# Reshaping a helical minibinder against a tRNA methyltransferase

The target was tRNA1(Val) (adenine(37)-N6)-methyltransferase: MGDDMLKTGERVDDLQLENLRIIQNPDWFCFGIDAVLLSSFAFARKKEKVVDLGTGTGIIPLLMYGKYKPSKIIGVEIQSQVAEMARRSIELNKLEEKIEIYEGDIKDCFRTIGINSFDVVVSNPPYKKSDTGLKNPEDKKAISRHEILINLDELIFSASRLLKGYGRFYMIHRPERLKDIIVGLSNHKFALKRIRFVHPKIDKEPNMVLIEAVKAGGEFLKVEKPLFVYDENGNYTEEVLKMYNMGDR

The starting binder had 69 residues: MKRSRKLKKALKKVRSILKQYMRWMKKESKKNDNSGGEDYAKKLLRRMEKELKEIIEKHKKKKKKKDDH

Here is the predicted structure of the unmutated complex.
């Protein structure tokens, strides 16, 4: 059954969470630690509805379902081939009634999937700064590069349109984009509530930042203890192991 | 709302975040006996302050040119 769903170059990976599995193609699209960090930093209640903007393989919907069991998750993905693979992952886990993969542009998906309709929006956007106006040339990998490049302001606008009042927006991104994130949040009536810097090791520069923002929220902000991915010996820290559910199994 | 007031508010928020982050890094560096973490935190703060100053100056130049027309 599961193997019949695979195409050339694909494999099935175990998420070590609630017997969930995912289909990936190691040559062009795999999830990384940033999805694990974001899904652990985010939160959803069982009655809540979630949107993942730029879902890729569907990794964040699967992790969020396994951790929180929200009532509905929609993963938005613009690339037809990537969306199709993500749908097969949802089918593999028999989660079609809880997780939907919507093939569409995150810039306007709210027009179709709903305005003021969701409690939580999550996103792991591409790292490139979109205000340069430059896009990579067309080549064999250009589809991924071309469709990954998104303006942070447009992303935050879409999150604002999707969310109910007091809905929560979660994002992981590059620390050097922090000012752009804060400006975008302000432009679209979000209050930044939690922020956490992520370092590979304590003596390395932070390479990621996790944020939680609330639509029409109050002004209180908590700067959390930094997260260190690796200890001095190059092993995952205990905190990261728990996020991967490796400390218990 | 005026653009300079929005920019000033955003800069103040970033500065506050970086100061709190710096306090955490000082604490974590001492706990782990590692001054390298504190040094990188100071470096990040300097880079972000520099970028913020450049944004303010770019905004002032744009406003001045507009007023001259």
């Amino acid at each position: 059954m599961g193997d019949d769903m695979l195409k050339t170059g694909e494999r099935v990976d175990d998420l070590q969470l609630e017997n969930l599995r995912i289909i990936q193609n190691p040559d062009w699209f795999c999830f990384g630690i940033d999805a694990v960090l974001l899904s652990s930093f985010a939160f959803a209640r069982k009655k809540e509805k979630v949107v993942d903007l730029g879902t890729g393989t569907g990794i964040i919907p699967l992790l969020m379902y396994g951790k929180y069991k929200p009532s509905k998750i929609i993963g938005v993905e613009i690339q037809s081939q990537v969306a199709e693979m993500a749908r097969r992952s949802i089918e593999l886990n028999k989660l079609e009634e809880k997780i939907e993969i919507y093939e569409g542009d995150i810039k306007d998906c709210f027009r179709t999937i709903g305005i003021n309709s969701f409690d939580v929006v999550v996103s792991n956007p591409p790292y490139k700064k979109s205000d340069t106006g430059l896009k990579n040339p067309e080549d064999k990998k250009a589809i991924s590069r071309h469709e990954i490049l998104i303006n942070l302001d447009e992303l935050i606008f879409s999150a604002s349109r999707l969310l109910k009042g007091y809905g929560r927006f979660y994002m992981i991104h590059r620390p050097e984009r922090l000012k752009d994130i804060i400006v975008g949040l302000s432009n679209h009536k979000f209050a930044l509530k939690r922020i956490r810097f992520v370092h590979p090791k304590i003596d390395k520069e932070p390479n990621m930042v996790l944020i939680e923002a609330v639509k029409a929220g109050g002004e209180f902000l908590k700067v959390e203890k930094p997260l260190f991915v690796y200890d001095e010996n190059g092993n995952y820290t205990e905190e990261v192991l728990k996020m991967y559910n490796m400390g218990d199994r | 709302m005026k653009r300079s007031r929005k920019l000033k508010k955003a800069l103040k928020k970033v500065r506050s975040i970086l100061k709190q982050y710096m306090r955490w890094m000082k604490k974590e560096s001492k706990k782990n006996d590692n001054s390298g973490g504190e040094d990188y935190a100071k470096k990040l703060l300097r880079r972000m302050e520099k970028e913020l100053k450049e944004i303010i100056e770019k905004h002032k130049k744009k406003k001045k040119k507009k007023d001259d027309h």

The site on the target spanned a helical face (L178, K179, I182, V183, S186, N187), strand residues including L192, I195 and F197, and loops around H199 to P206 and E219 to F228. The binder met it with two helices. Below, residues numbered up to 69 are the binder's, and all higher numbers are the target's.

Every structure and change in binding described here came from computer prediction, with nothing measured in a lab.

## Design 1: positions 10, 13, 17 and 37

The replacements were A to I at position 10, K to T at 13, I to V at 17 and G to P at 37. Together they were predicted to stabilize the complex, and all were carried forward.

A10 had only grazed the target, whereas the larger I10 rested against V183 and S186. T13 traded lysine's salt bridge with E219 for contact with L192, and the binder's K12 took over the bridge. V17 kept isoleucine's hydrophobic neighbors, and P37 settled against I202. Closer nonpolar packing may explain the gain, though no single replacement can be credited.

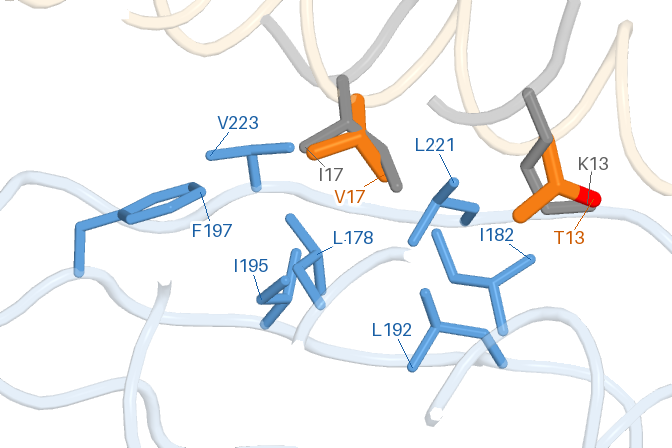
I to V at 17 and K to T at 13 near target I182, L192, I195 and F197, with old side chains gray, new ones orange and target residues blue. Here and below, any dashes link polar atoms that lie close in one sampled model; the text goes by what most predictions agree on, which may be fewer bonds.

## Design 2: positions 6, 24, 26 and 28

With K to Q at position 6, W to Y at 24, K to R at 26 and E to V at 28, the design scored level with the best design so far and was not adopted.

Q6 added a hydrogen bond to the target's S186, and V28 reached I202 as well as F228. Y24 stayed against E224 to P226 but lost tryptophan's hold on V223. Position 26 made no lasting contact either way. The gains and losses may have canceled.

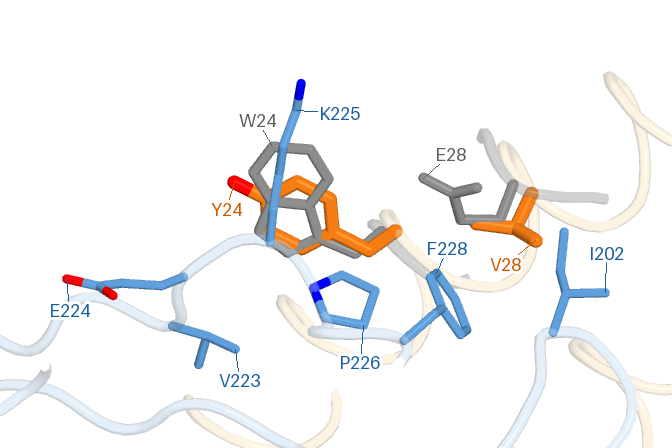
W to Y at 24 and E to V at 28, with target I202, V223 to P226 and F228.

## Design 3: positions 21, 24, 47 and 51

This design changed Y to W at position 21, W to L at 24, R to L at 47 and E to M at 51. It was predicted to bind far worse and was dropped.

W21 reached the target's P206 and V223 but lacked tyrosine's hydrogen bond to H199. L24 covered less of the V223 to P226 loop than the broad ring had. L47 left E176, while M51 remained beside K179. Disturbing both aromatic residues was a plausible cause.

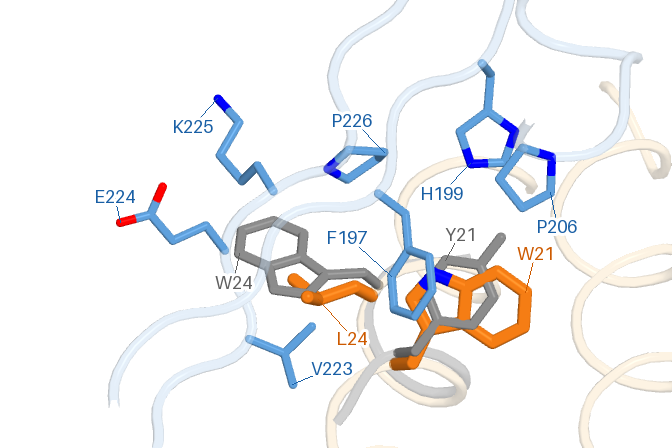
Y to W at 21 and W to L at 24, with target F197, H199, P206 and V223 to P226.

## Design 4: positions 10, 25, 48 and 51

Next came I to W at position 10, M to N at 25, M to Q at 48 and E to Q at 51. The set scored far below the best design so far and was discarded.

N25 hardly reached the target's H199 and P226, where methionine had nestled. W10 hydrogen-bonded to S186, Q48 bonded to the backbone around P175 to K179, and Q51 stayed by K179. The new polar contacts apparently could not offset the lost packing and the broken K12 salt bridge.

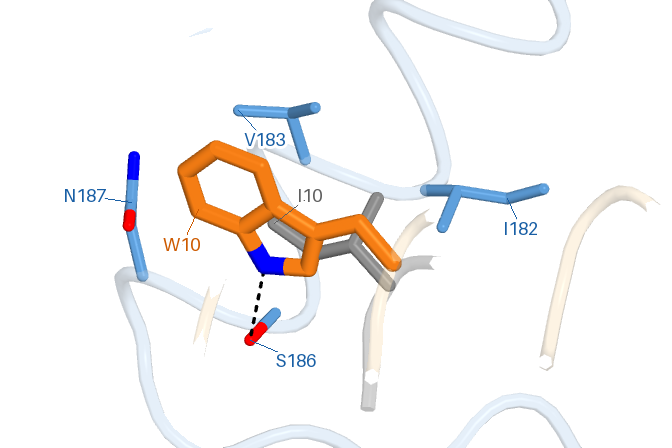
I to W at 10, with target I182, V183, S186 and N187.

## Design 5: positions 9 and 51

Replacing K with Q at position 9 and E with Q at 51 left predicted binding essentially unchanged, and neither was kept.

Position 9 only skimmed the target before and after. Q51 lay against K179 just as glutamate had, suggesting that a negative charge was not essential there.

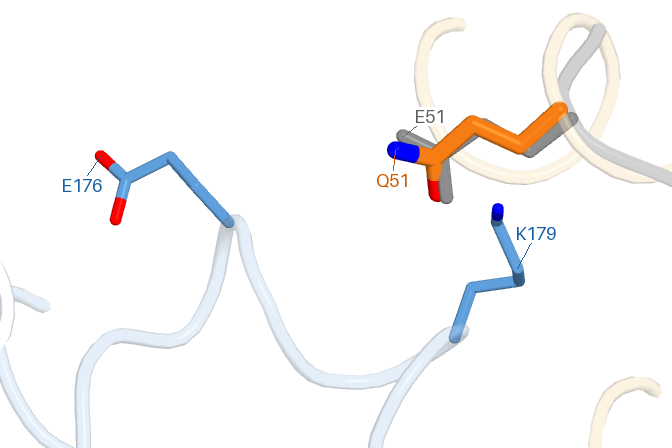
E to Q at 51, with target E176 and K179.

## Design 6: positions 13, 25, 31 and 40

The combination of T to Q at position 13, M to V at 25, K to W at 31 and Y to H at 40 was predicted to destabilize the complex and was set aside.

Q13 loosened threonine's contact with the target's I182 and L192, and the short V25 fell away from H199. W31 removed a positive charge near K225 but found no partner. H40 preserved the hydrogen bond to the D203 backbone. Weaker packing at 13 and 25 may have been the cost.

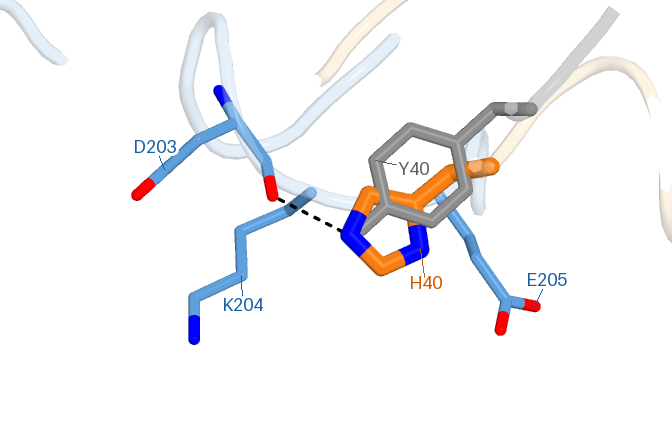
Y to H at 40, with target D203, K204 and E205.

## Design 7: positions 6, 10, 14 and 24

Here the replacements were K to S at position 6, I to F at 10, V to R at 14 and W to Y at 24. Predicted binding was far worse, and the design was abandoned.

The binder could not be placed reliably, so its new contacts were unknown. R14 put a long, charged side chain where valine had met the target's hydrophobic I182, and F10 added bulk nearby. Either could have disrupted the fit.

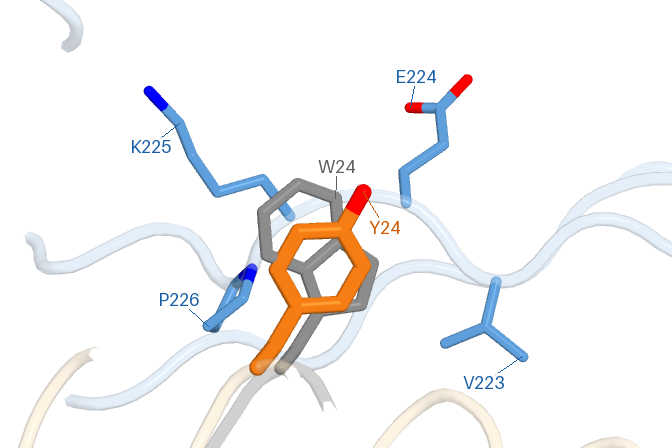
W to Y at 24, with target V223, E224, K225 and P226.

## Design 8: positions 24 and 40

Pairing W to Y at position 24 with Y to I at 40 scored above the best design so far. Both replacements were carried forward.

Each gave up a hydrogen bond to the target's backbone, at V223 and D203 respectively. Y24 still covered E224 to P226, and I40 lay along D203 to E205. The binder's Y21 also gained contact with P226, and E28 with I202. Smaller side chains may have let their neighbors settle, but the contacts offered no clear explanation.

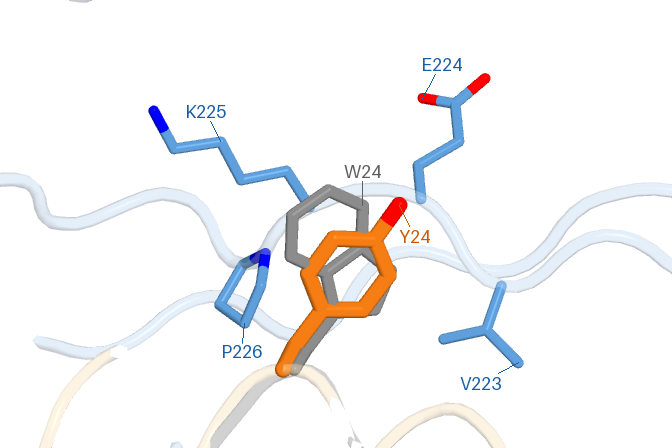
W to Y at 24, beside the target loop from V223 to P226.

## Design 9: positions 6, 10, 28 and 55

This design carried K to R at position 6, I to L at 10, E to Q at 28 and I to A at 55. It was predicted to destabilize the complex severely and went no further.

R6 lost lysine's hydrogen bond to the target's N187, L10 shifted from S186 toward I182, and A55 no longer reached K179. Q28 kept glutamate's neighbors. The losses all fell on the target's helical face, which may have loosened that side.

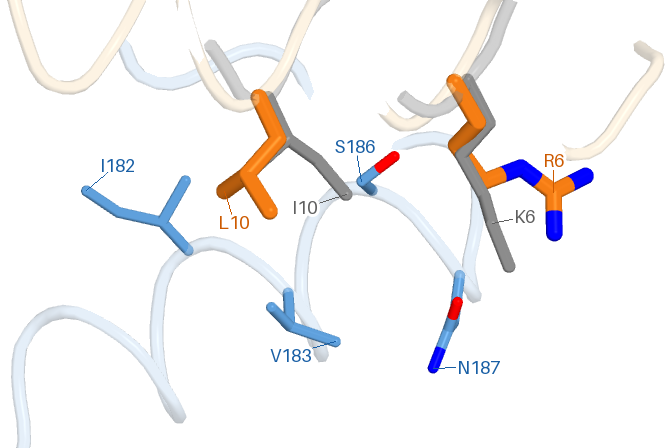
I to L at 10 and K to R at 6, with target I182, V183, S186 and N187.

## Design 10: positions 14 and 51

V to T at position 14 and E to Q at 51 made no real difference to predicted binding, so the best design so far stood.

Threonine, shaped like valine but more polar, made lighter contact with the target's I182. Q51 again held its place against K179. Both positions seemed to tolerate a replacement of similar shape.

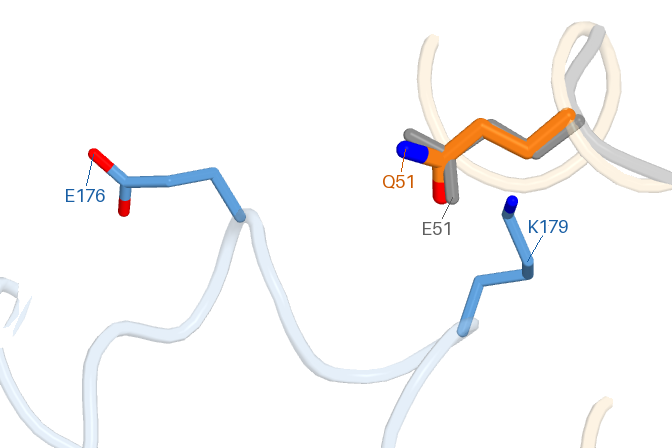
E to Q at 51, beside target E176 and K179.

## Design 11: positions 20, 28, 40 and 47

The replacements were Q to H at position 20, E to I at 28, I to Y at 40 and R to Y at 47. The design scored about even with the best design so far and was not retained.

H20 lost glutamine's hydrogen bonds to the target backbone at L221 and V223. In exchange, Y40 bonded to the backbone of D203, Y47 bonded to that of E176, and I28 added contact with P226. One set of contacts appeared to substitute for another.

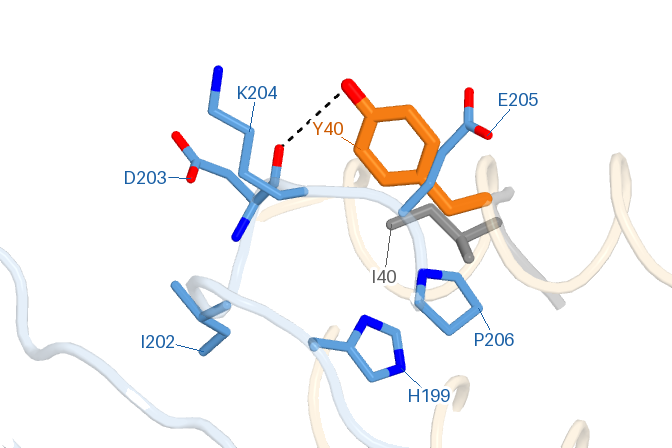
I to Y at 40, with target H199 and I202 to P206.

## Design 12: positions 16, 21, 32 and 51

Changing S to E at position 16, Y to A at 21, N to D at 32 and E to A at 51 gave a design predicted to bind far worse, and it was dropped.

No trustworthy arrangement of the complex emerged. Y21 had touched the target's F197 and P226 and hydrogen-bonded to H199, a role alanine could not fill. That made it the leading suspect, although A51 also shortened a side chain that had met K179.

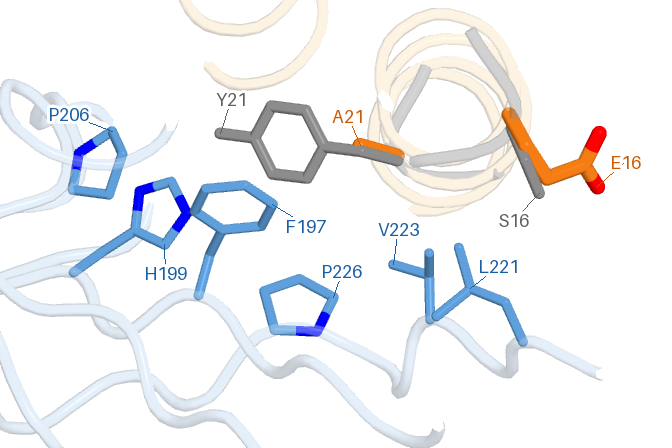
Y to A at 21 and S to E at 16, with target F197, H199, L221, V223 and P226.

## Design 13: positions 14, 20, 28 and 44

With V to Q at position 14, Q to N at 20, E to R at 28 and L to I at 44, the design scored below the best design so far and was left behind.

N20, a carbon shorter than glutamine, missed the backbone hydrogen bonds to the target's L221 and V223. I44 moved from F197 to P206. Q14 and R28 kept their predecessors' partners, so the changes at 20 and 44 offered the more visible explanation.

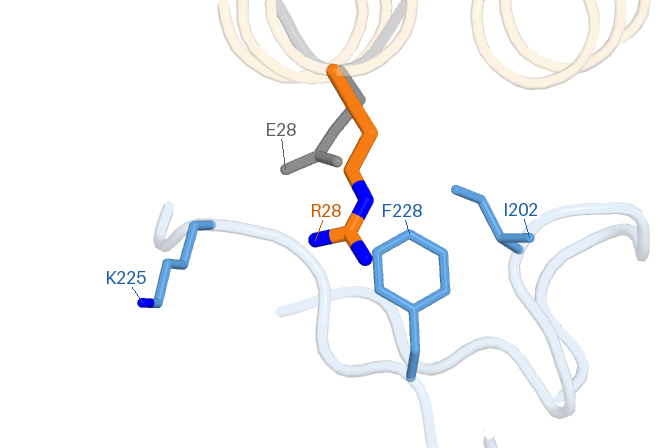
E to R at 28, with target I202, K225 and F228.

## Design 14: positions 6, 9, 17 and 25

This set comprised K to Y at position 6, K to H at 9, V to M at 17 and M to Y at 25. A large loss of stability was predicted, and none was kept.

Y6 and H9 hydrogen-bonded to the target's N187 and S186. However, M17 left I195 and F197 for L178, and Y25 bonded to H199 while the binder's Y21 lost that bond. The larger side chains may have disturbed the center of the interface.

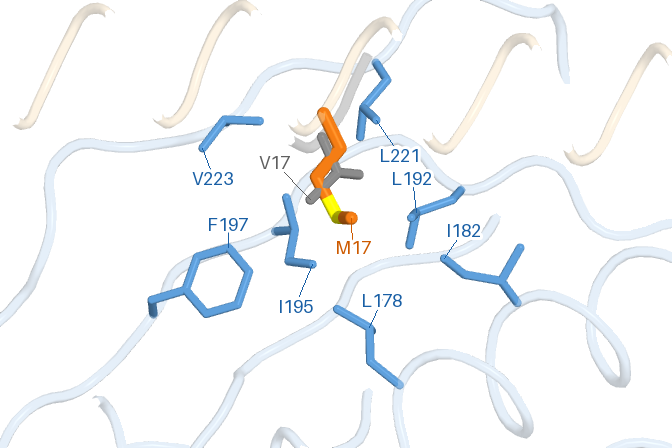
V to M at 17, with target L178, I195, F197 and V223.

## Design 15: positions 28, 44, 47 and 51

The replacements E to Q at position 28, L to P at 44, R to I at 47 and E to M at 51 scored far below the best design so far and were discarded.

P44 lost leucine's contact with the target's F197, and proline within a helix tends to kink it, making this a likely cause. Q28 and M51 kept the same neighbors, and position 47 had no stable partner before or after.

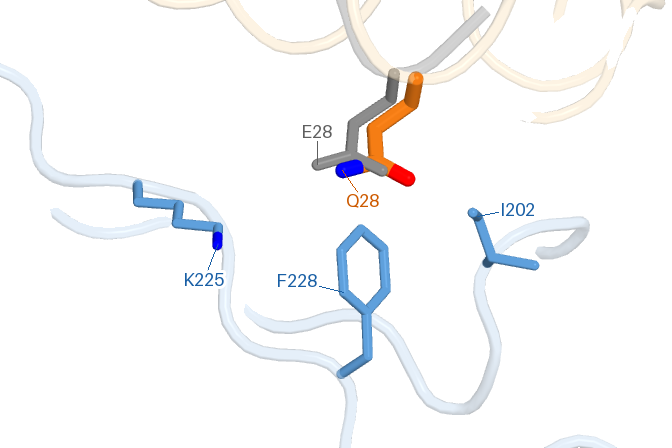
E to Q at 28, with target I202, K225 and F228.

## Design 16: positions 9, 14, 36 and 60

This design changed K to Q at position 9, V to T at 14, G to K at 36 and K to R at 60. It was predicted to bind better and became the best design so far.

Where K9 had only brushed the target, Q9 hydrogen-bonded to S186 and the F190 backbone. K36 reached the acidic D203, T14 touched I182 lightly, and R60 stayed clear of the interface. Q9 and T14 had each appeared in designs with no predicted gain, so the benefit may have depended on K36 or on the combination.

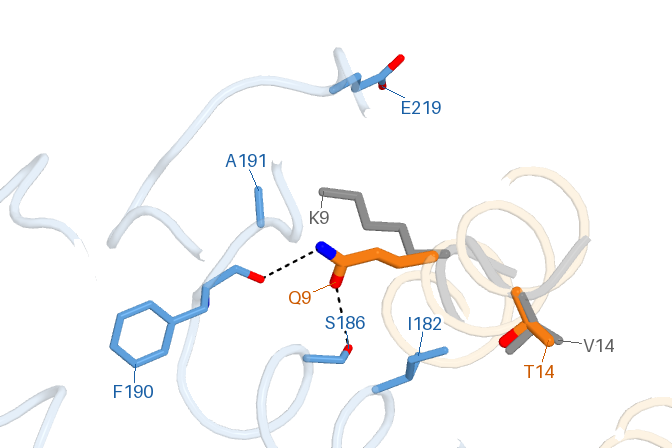
K to Q at 9 and V to T at 14, with target I182, S186, F190 and E219.

## Design 17: positions 14, 20, 25 and 40

The replacements were T to L at position 14, Q to I at 20, M to Q at 25 and I to W at 40. They were predicted to destabilize the complex greatly and were not adopted.

L14 gained the target's L178, and W40 reached P175, F197 and P206. But I20 could not make glutamine's hydrogen bonds, Q25 sat only loosely by H199 and P226, and the binder's Q9 and K12 lost their polar links. Added bulk may have shifted the binder at the expense of those contacts.

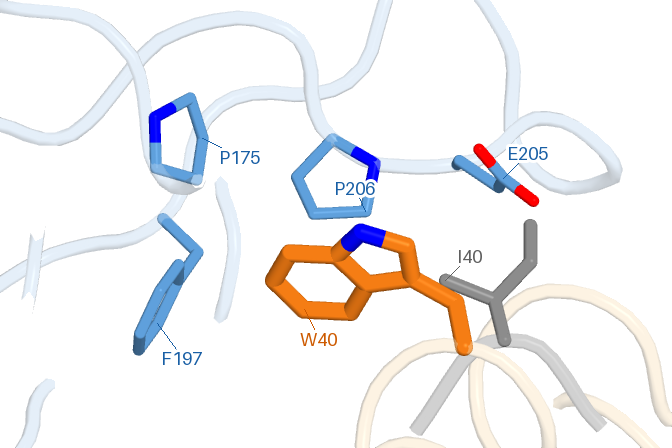
I to W at 40, with the old binder laid onto the new pose, beside target P175, F197, E205 and P206.

## The resulting binder

Design 16 was the overall best, combining the replacements from designs 1, 8 and 16. It was predicted to bind far better than the starting binder, with a confidently modeled interface.

Its sequence was: MKRSRKLKQILKTTRSVLKQYMRYMKKESKKNDNSKPEDIAKKLLRRMEKELKEIIEKHRKKKKKKDDH

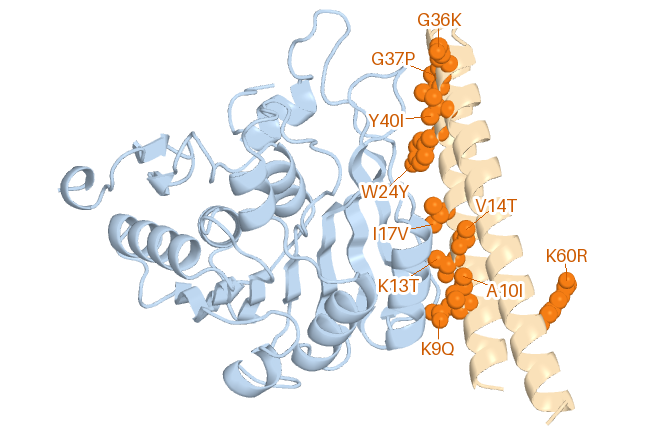
The whole final complex, with the target pale blue, the binder pale orange and side chains that differ from the start as orange spheres.

## What this target wants

The predictions favored compact, branched side chains along the binder's first helix: I10 against the target's V183 and S186, T13 against I182 and L192, and V17 against I195 and F197. Farther along, they favored Y21 bonded to H199, an aromatic ring at 24 over E224 to P226, and M25 beside H199 and P226. Polar residues secured the edges, with Q9 at S186 and F190, K12 at E219, and Q20 at the L221 and V223 backbone.

On the second helix, the favored arrangement put K36, P37 and I40 along the target's I202 to E205 loop, L44 on F197, and M48 and I55 by K179. There was some latitude, with V or T tolerated at 14, E, V or I at 28, I or Y at 40, and E or Q at 51.

The predictions argued against replacing I10, Y21, M25 or L44, and against a long side chain at 17 or arginine at 14. Because those changes always came with others, each warning remains an inference. Overall, a close fit that preserved the existing polar contacts fared better than added bulk.